# Editing a nanobody against a RidA family protein

The target is a RidA family protein.

Target sequence: MIERQQTKQRMSRIVKHNGTIYLCGQVCADATKDITEQTQTMLDKVDELLIEAGSSRTSILSATIYVKSMAEHFAAMNAVWDAWIPEGHAPARACVEASMAREALLVEISVIAAEN

Starting nanobody, numbered sequentially along the chain: QVQLQESGGGLVQPGSSLRLSCAASGFTFDDYYMHWVRQAPGKGPEWVSIITSKGRVTNYATSVKGRFSISRDNPSKTLYLQMNSLRPEDSAVYYCARDTIKSGGGSLSVEGLDYRGQGTQVTVSS

All structures and effects on binding described here are computed predictions, not measurements.

## Trial 1: p.Ser103Tyr

In the starting nanobody, which is the first working design, p.Ser103Tyr is predicted to be strongly unfavorable to binding. Binder Ser103, in CDR3, hydrogen-bonds through its backbone to target Arg57. Tyrosine could in principle make the same bond, but the variant cannot be placed reliably on the target. The larger ring may disturb the loop in this sequence context. The edit is dropped.

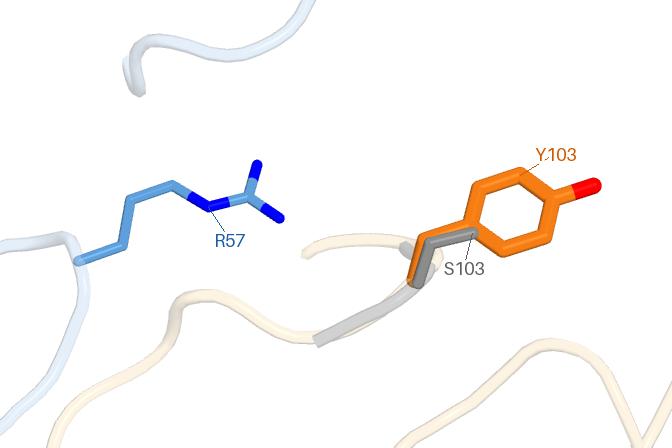
The p.Ser103Tyr edit beside target Arg57, with the old side chain in gray, the new in orange and the target in blue. Each close-up shows one of several predicted models, with close polar atoms joined by dashes; the text follows the consensus of the predictions, so the two can differ.

## Trial 2: p.Arg56Asn + p.Ser103Tyr + p.Ser107Leu

Once p.Arg56Asn + p.Ser103Tyr + p.Ser107Leu is introduced, predicted binding becomes much weaker. In the working design, CDR2 Arg56 rests against target Glu48 and forms a salt bridge with it, while CDR3 Ser107 grazes target Ser56 and Asn116. The edits remove that positive charge and enlarge two small loop residues. No dependable binding geometry emerges, so their effects cannot be separated, and none is kept.

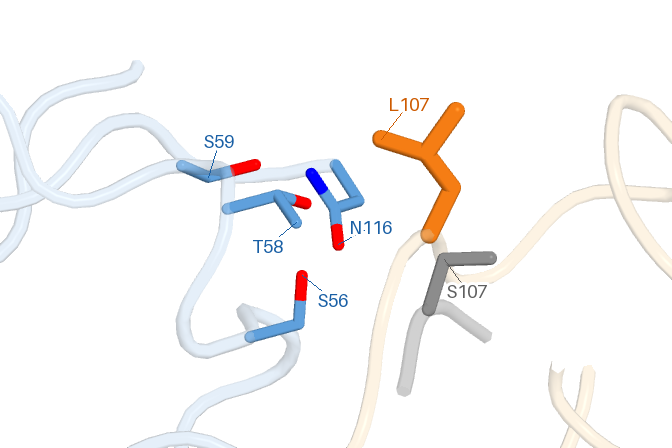
The p.Ser107Leu edit with target Ser56, Thr58, Ser59 and Asn116.

## Trial 3: p.Arg56Asn + p.Thr100Ile + p.Ser103Tyr

The combination p.Arg56Asn + p.Thr100Ile + p.Ser103Tyr is computed to be affinity-enhancing. The neutral amide of binder Asn56 replaces the salt bridge to target Glu48 with a hydrogen bond. Binder Tyr103 retains the backbone bond to target Arg57, and binder Gly106 gains one to target Thr58.

Binder position 100 has no persistent target contact as either threonine or isoleucine. The other two edits fare poorly alongside p.Ser107Leu, so CDR3 context appears to matter, perhaps through the shape of the loop, although no single edit is isolated. All three enter the working design.

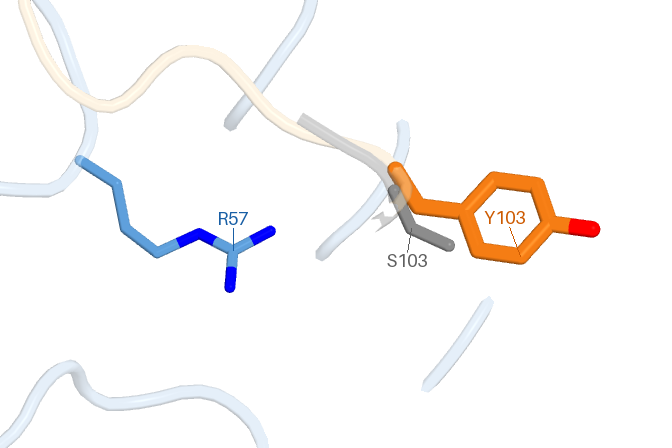
The p.Ser103Tyr edit with target Arg57.

## Trial 4: p.Thr52His

With p.Thr52His, the binder is expected to hold far more loosely than the working design. CDR2 Thr52 only brushes target Glu48, yet with histidine there the nanobody has no well-defined placement. A lightly touching position may still lack room for an imidazole ring. Threonine stays.

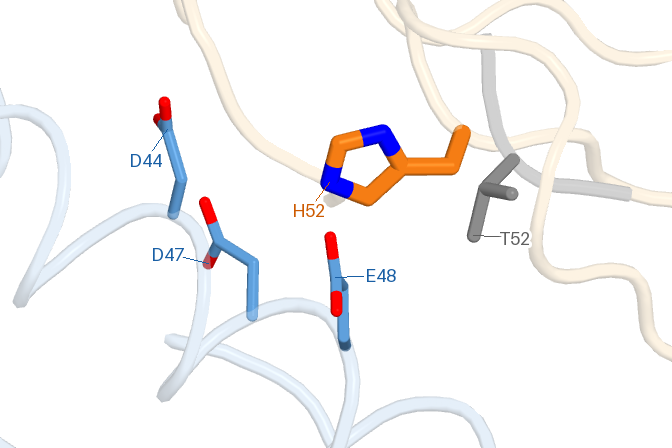
The p.Thr52His edit with target Asp44, Asp47 and Glu48.

## Trial 5: p.Ile101Tyr

Adding p.Ile101Tyr should, by prediction, make binding weaker. In the working design, CDR3 Ile101 lies against target Arg57, whereas tyrosine lies against target Pro86. Aromatic rings often pair well with proline, but here that contact apparently fails to compensate for leaving the arginine. The edit is set aside.

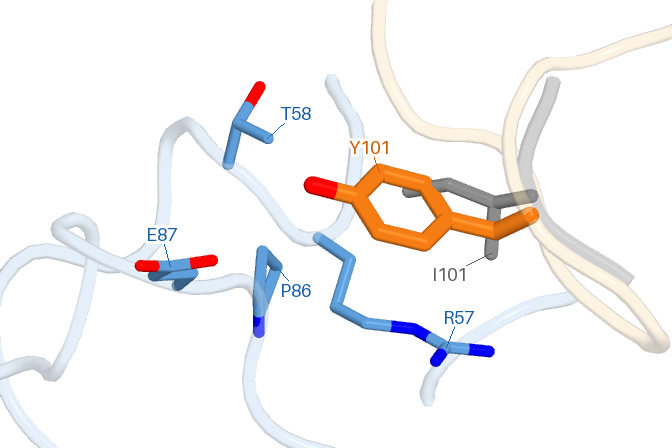
The p.Ile101Tyr edit with target Arg57, Thr58, Pro86 and Glu87.

## Trial 6: p.Ile101Leu

Placed in the working design, p.Ile101Leu seems favorable to modelled binding. Binder Leu101 keeps the contact with target Arg57 and also reaches target Pro86. Leucine matches isoleucine in size but branches farther from the backbone, which plausibly lets it span the nonpolar parts of both residues. The edit is carried forward.

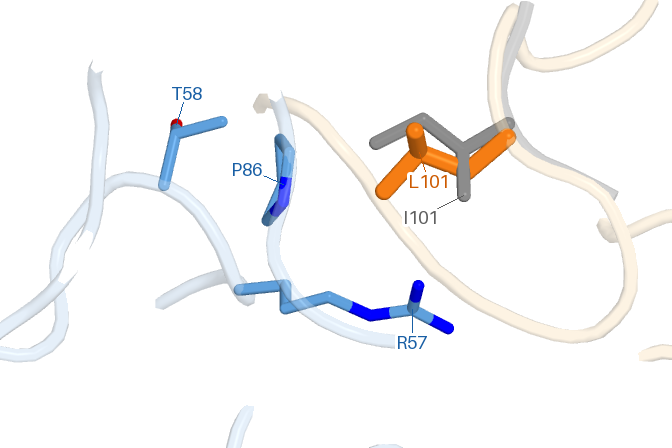
The p.Ile101Leu edit with target Arg57, Thr58 and Pro86.

## Trial 7: p.Leu113Val

The prediction classes p.Leu113Val as affinity-enhancing. Neither leucine nor the smaller valine makes lasting contact with the target from this CDR3 position, so the contacts do not explain the gain. An indirect effect on the loop is possible. Val113 joins the working design.

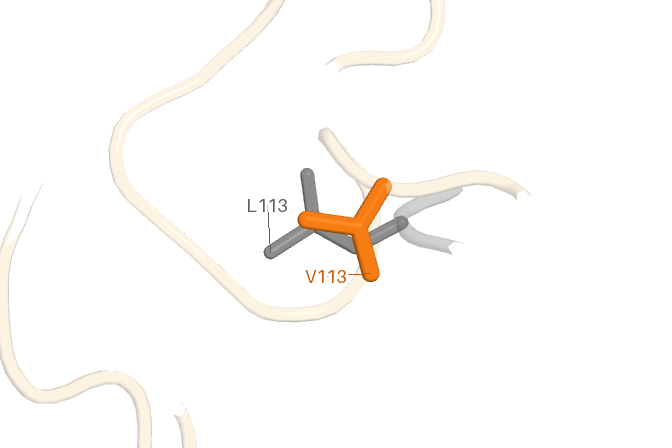
The p.Leu113Val edit, with no target residue near enough to be drawn.

## Trial 8: p.Ile50Tyr + p.Gly104Lys + p.Leu108Tyr

The variant p.Ile50Tyr + p.Gly104Lys + p.Leu108Tyr is predicted to bind far more loosely than the working design. Beforehand, CDR2 Ile50 makes a hydrophobic contact with target Ile51, and CDR3 Gly104 skims target Asp47 and Arg57. Binder Leu108 nestles against target Gly54, Ser55 and Asn116, with a backbone hydrogen bond to the last.

Each replacement is larger, and the variant yields no trustworthy arrangement on the target. Crowding is a reasonable inference, though it cannot be assigned to one edit. All three are discarded.

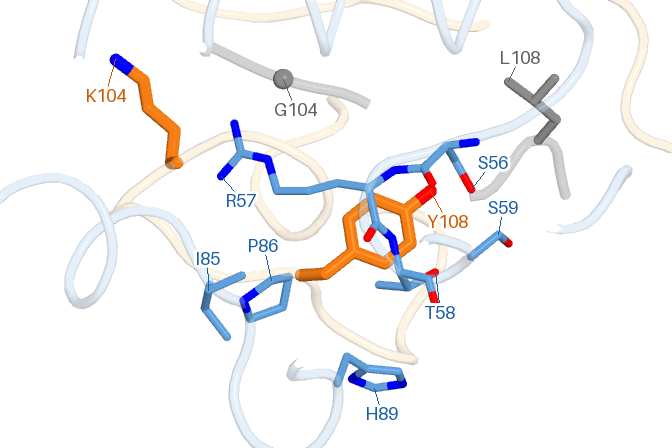
The p.Leu108Tyr and p.Gly104Lys edits, laid onto the earlier design's pose, with target Ser56, Arg57, Thr58, Ser59, Ile85, Pro86 and His89.

## Trial 9: p.Gly104Ala

Once p.Gly104Ala is introduced, the nanobody is modelled as a much weaker binder. Alanine touches target Asp47 and Arg57 as lightly as glycine does, and the losses occur nearby. Binder Leu101 leaves target Pro86, binder Tyr103 loses its bond to target Arg57, and binder Gly106 loses its bond to the backbone of target Thr58.

Glycine permits backbone angles that are costly for other residues, so even an added methyl group may reshape the loop. Gly104 remains in the working design.

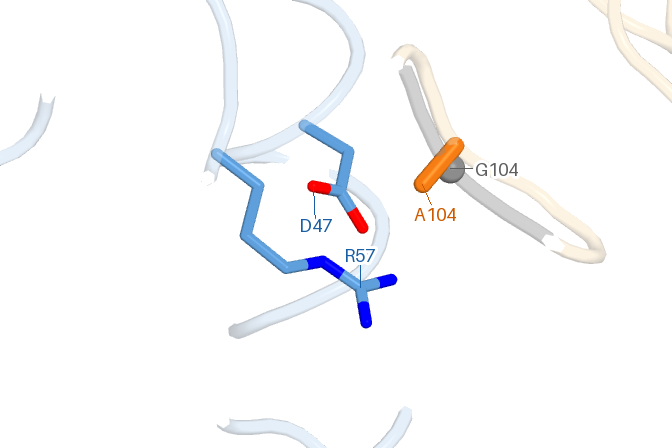
The p.Gly104Ala edit with target Asp47 and Arg57.

## Trial 10: p.Ser53Asn + p.Leu108Tyr + p.Val113Phe

Adding p.Ser53Asn + p.Leu108Tyr + p.Val113Phe is expected to weaken binding greatly. Of the three original binder residues, only Leu108 steadily engages the target, and after the edits the binding geometry is uncertain. Tyrosine may fit poorly against target Gly54, Ser55 and Asn116, but it is again accompanied by other edits, which could act indirectly. The working design is unchanged.

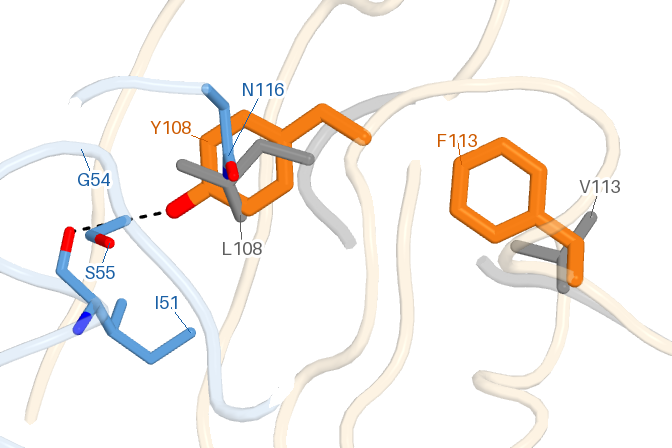
The p.Leu108Tyr and p.Val113Phe edits with target Ile51, Gly54, Ser55 and Asn116.

## Trial 11: p.Leu101Ile + p.Lys102Pro + p.Tyr103Ser

In the working design, p.Leu101Ile + p.Lys102Pro + p.Tyr103Ser appears highly unfavorable to computed binding. Two starting residues return, flanking a new proline. Binder Ile101 contacts target Pro86 but not Arg57, and the main-chain bond between binder Gly106 and target Thr58 disappears.

Binder Ser103 still bonds to target Arg57, which binder Pro102 grazes as the lysine does. Poorer packing, the rigidity of proline or loss of the tyrosine could each contribute. The set is not retained.

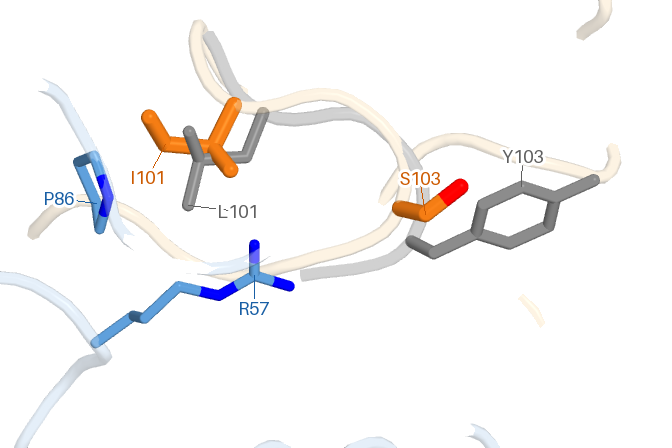
The p.Leu101Ile and p.Tyr103Ser edits with target Arg57 and Pro86.

## Trial 12: p.Leu108Lys

The edit p.Leu108Lys is computed to be strongly affinity-reducing. Leucine fits against target Gly54, Ser55 and Asn116, while the lysine variant finds no reliable orientation. Although these target residues are not hydrophobic, their surface seems to suit a compact aliphatic group, and covering a charged amine there could be costly. Leucine is kept.

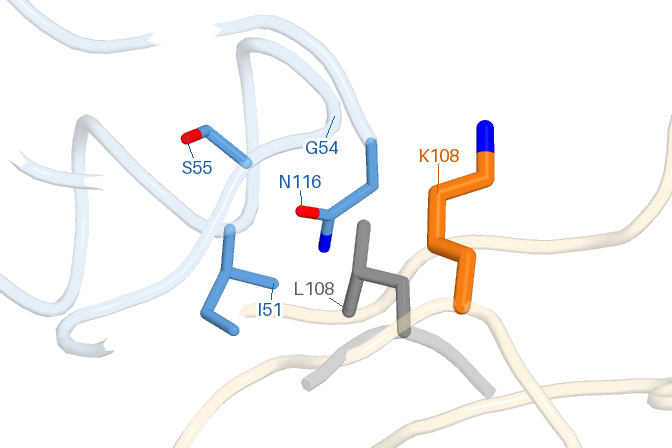
The p.Leu108Lys edit with target Ile51, Gly54, Ser55 and Asn116.

## Trial 13: p.Leu101Arg

With p.Leu101Arg, predicted binding is far looser than for the working design. Binder Arg101 retains contact with target Pro86 but gives up target Arg57, possibly because like charges repel. The backbone bonds from binder Gly105 and Gly106 to target Arg57 and Thr58 also vanish. A new contact between binder Val57 and target Glu48 evidently does not offset these losses, and the edit is dropped.

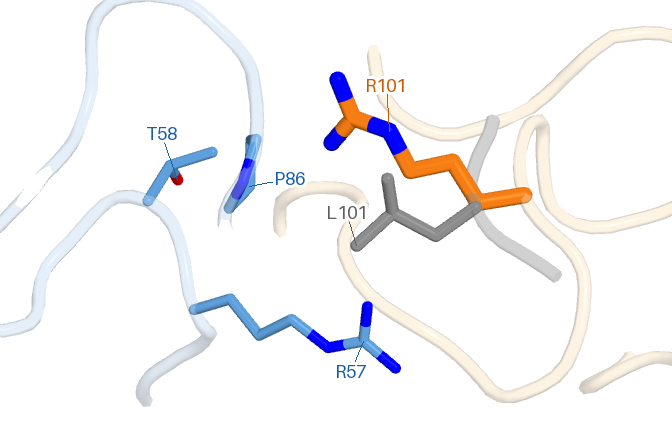
The p.Leu101Arg edit with target Arg57, Thr58 and Pro86.

## Trial 14: p.Lys102Glu

Once p.Lys102Glu is introduced, modelled binding becomes much weaker. Both side chains make only marginal contact with target Arg57, and binder Val57 gains a contact with target Glu48, so the contacts leave the decline unexplained. Reversing the charge may be unfavorable near a site with several acidic residues. The binder keeps Lys102.

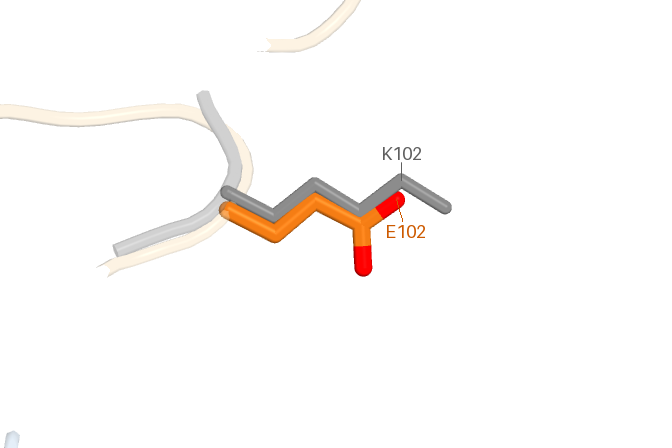
The p.Lys102Glu edit, with no target residue near enough to be drawn.

## Trial 15: p.Asn56His

Adding p.Asn56His is predicted to make binding weaker. Binder Asn56 hydrogen-bonds to target Glu48, whereas histidine scarcely reaches it. Binder Thr52 gains contact with that glutamate, but binder Lys54 loses its salt bridge to it. The ring probably disrupts a polar arrangement that the smaller amide supports. Asparagine stays.

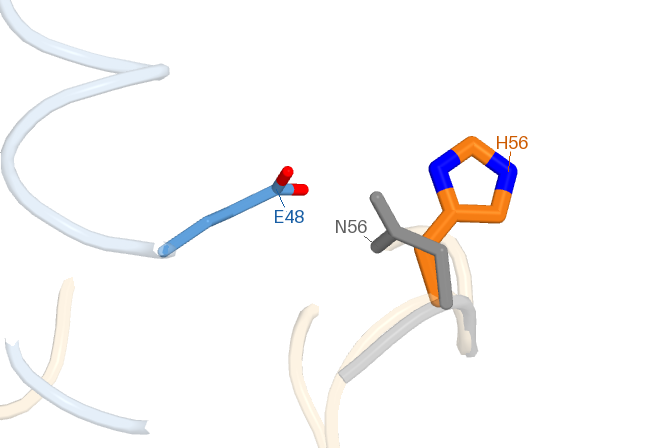
The p.Asn56His edit with target Glu48.

## The final design

The best design is the one from trial 7, carrying p.Arg56Asn + p.Thr100Ile + p.Ile101Leu + p.Ser103Tyr + p.Leu113Val. Its predicted binding is far better than that of the starting nanobody, and its interface is modelled with confidence.

Final sequence: QVQLQESGGGLVQPGSSLRLSCAASGFTFDDYYMHWVRQAPGKGPEWVSIITSKGNVTNYATSVKGRFSISRDNPSKTLYLQMNSLRPEDSAVYYCARDILKYGGGSLSVEGVDYRGQGTQVTVSS

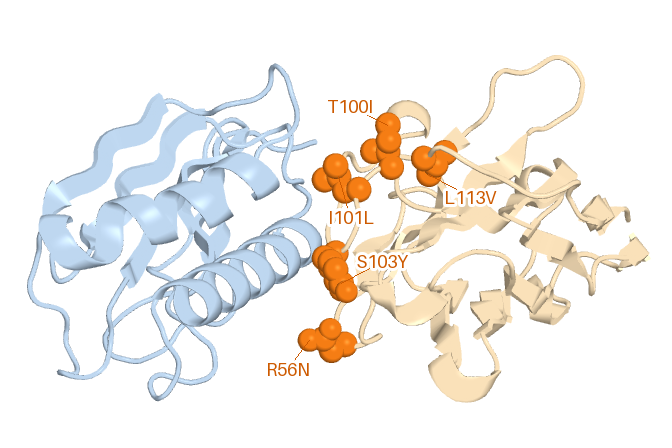
The whole final complex, with the target in pale blue, the binder in pale orange and side chains that differ from the start as orange spheres.

## What this target wants from a binder

On the helical part of the site, the predictions favor nonpolar packing beside polar pairing. Binder Tyr33, Ile50, Thr52 and Val57 gather around target Ile51, whose backbone hydrogen-bonds to binder Asn59. Target Glu48 takes a positive charge from binder Lys54 and an amide from binder Asn56.

On the target's loops, the predictions favor two leucines and a well-positioned CDR3 backbone. Binder Leu101 spans target Arg57 and Pro86, and binder Leu108 covers target Gly54, Ser55 and Asn116. Between them, binder Tyr103, Gly105 and Gly106 make backbone hydrogen bonds to the target stretch from Ser56 to Thr58, apparently helped by glycine at binder position 104. Away from the contacts, binder Val113 is preferred to leucine, while binder Ile100, like Asn56 and Tyr103, enters only as part of a combination.

The predictions disfavor histidine at binder positions 52 and 56, tyrosine or arginine at 101, glutamate at 102, alanine at 104 and lysine at 108. Even where a binder residue hardly meets the target, added bulk or a reversed charge can carry a large predicted cost.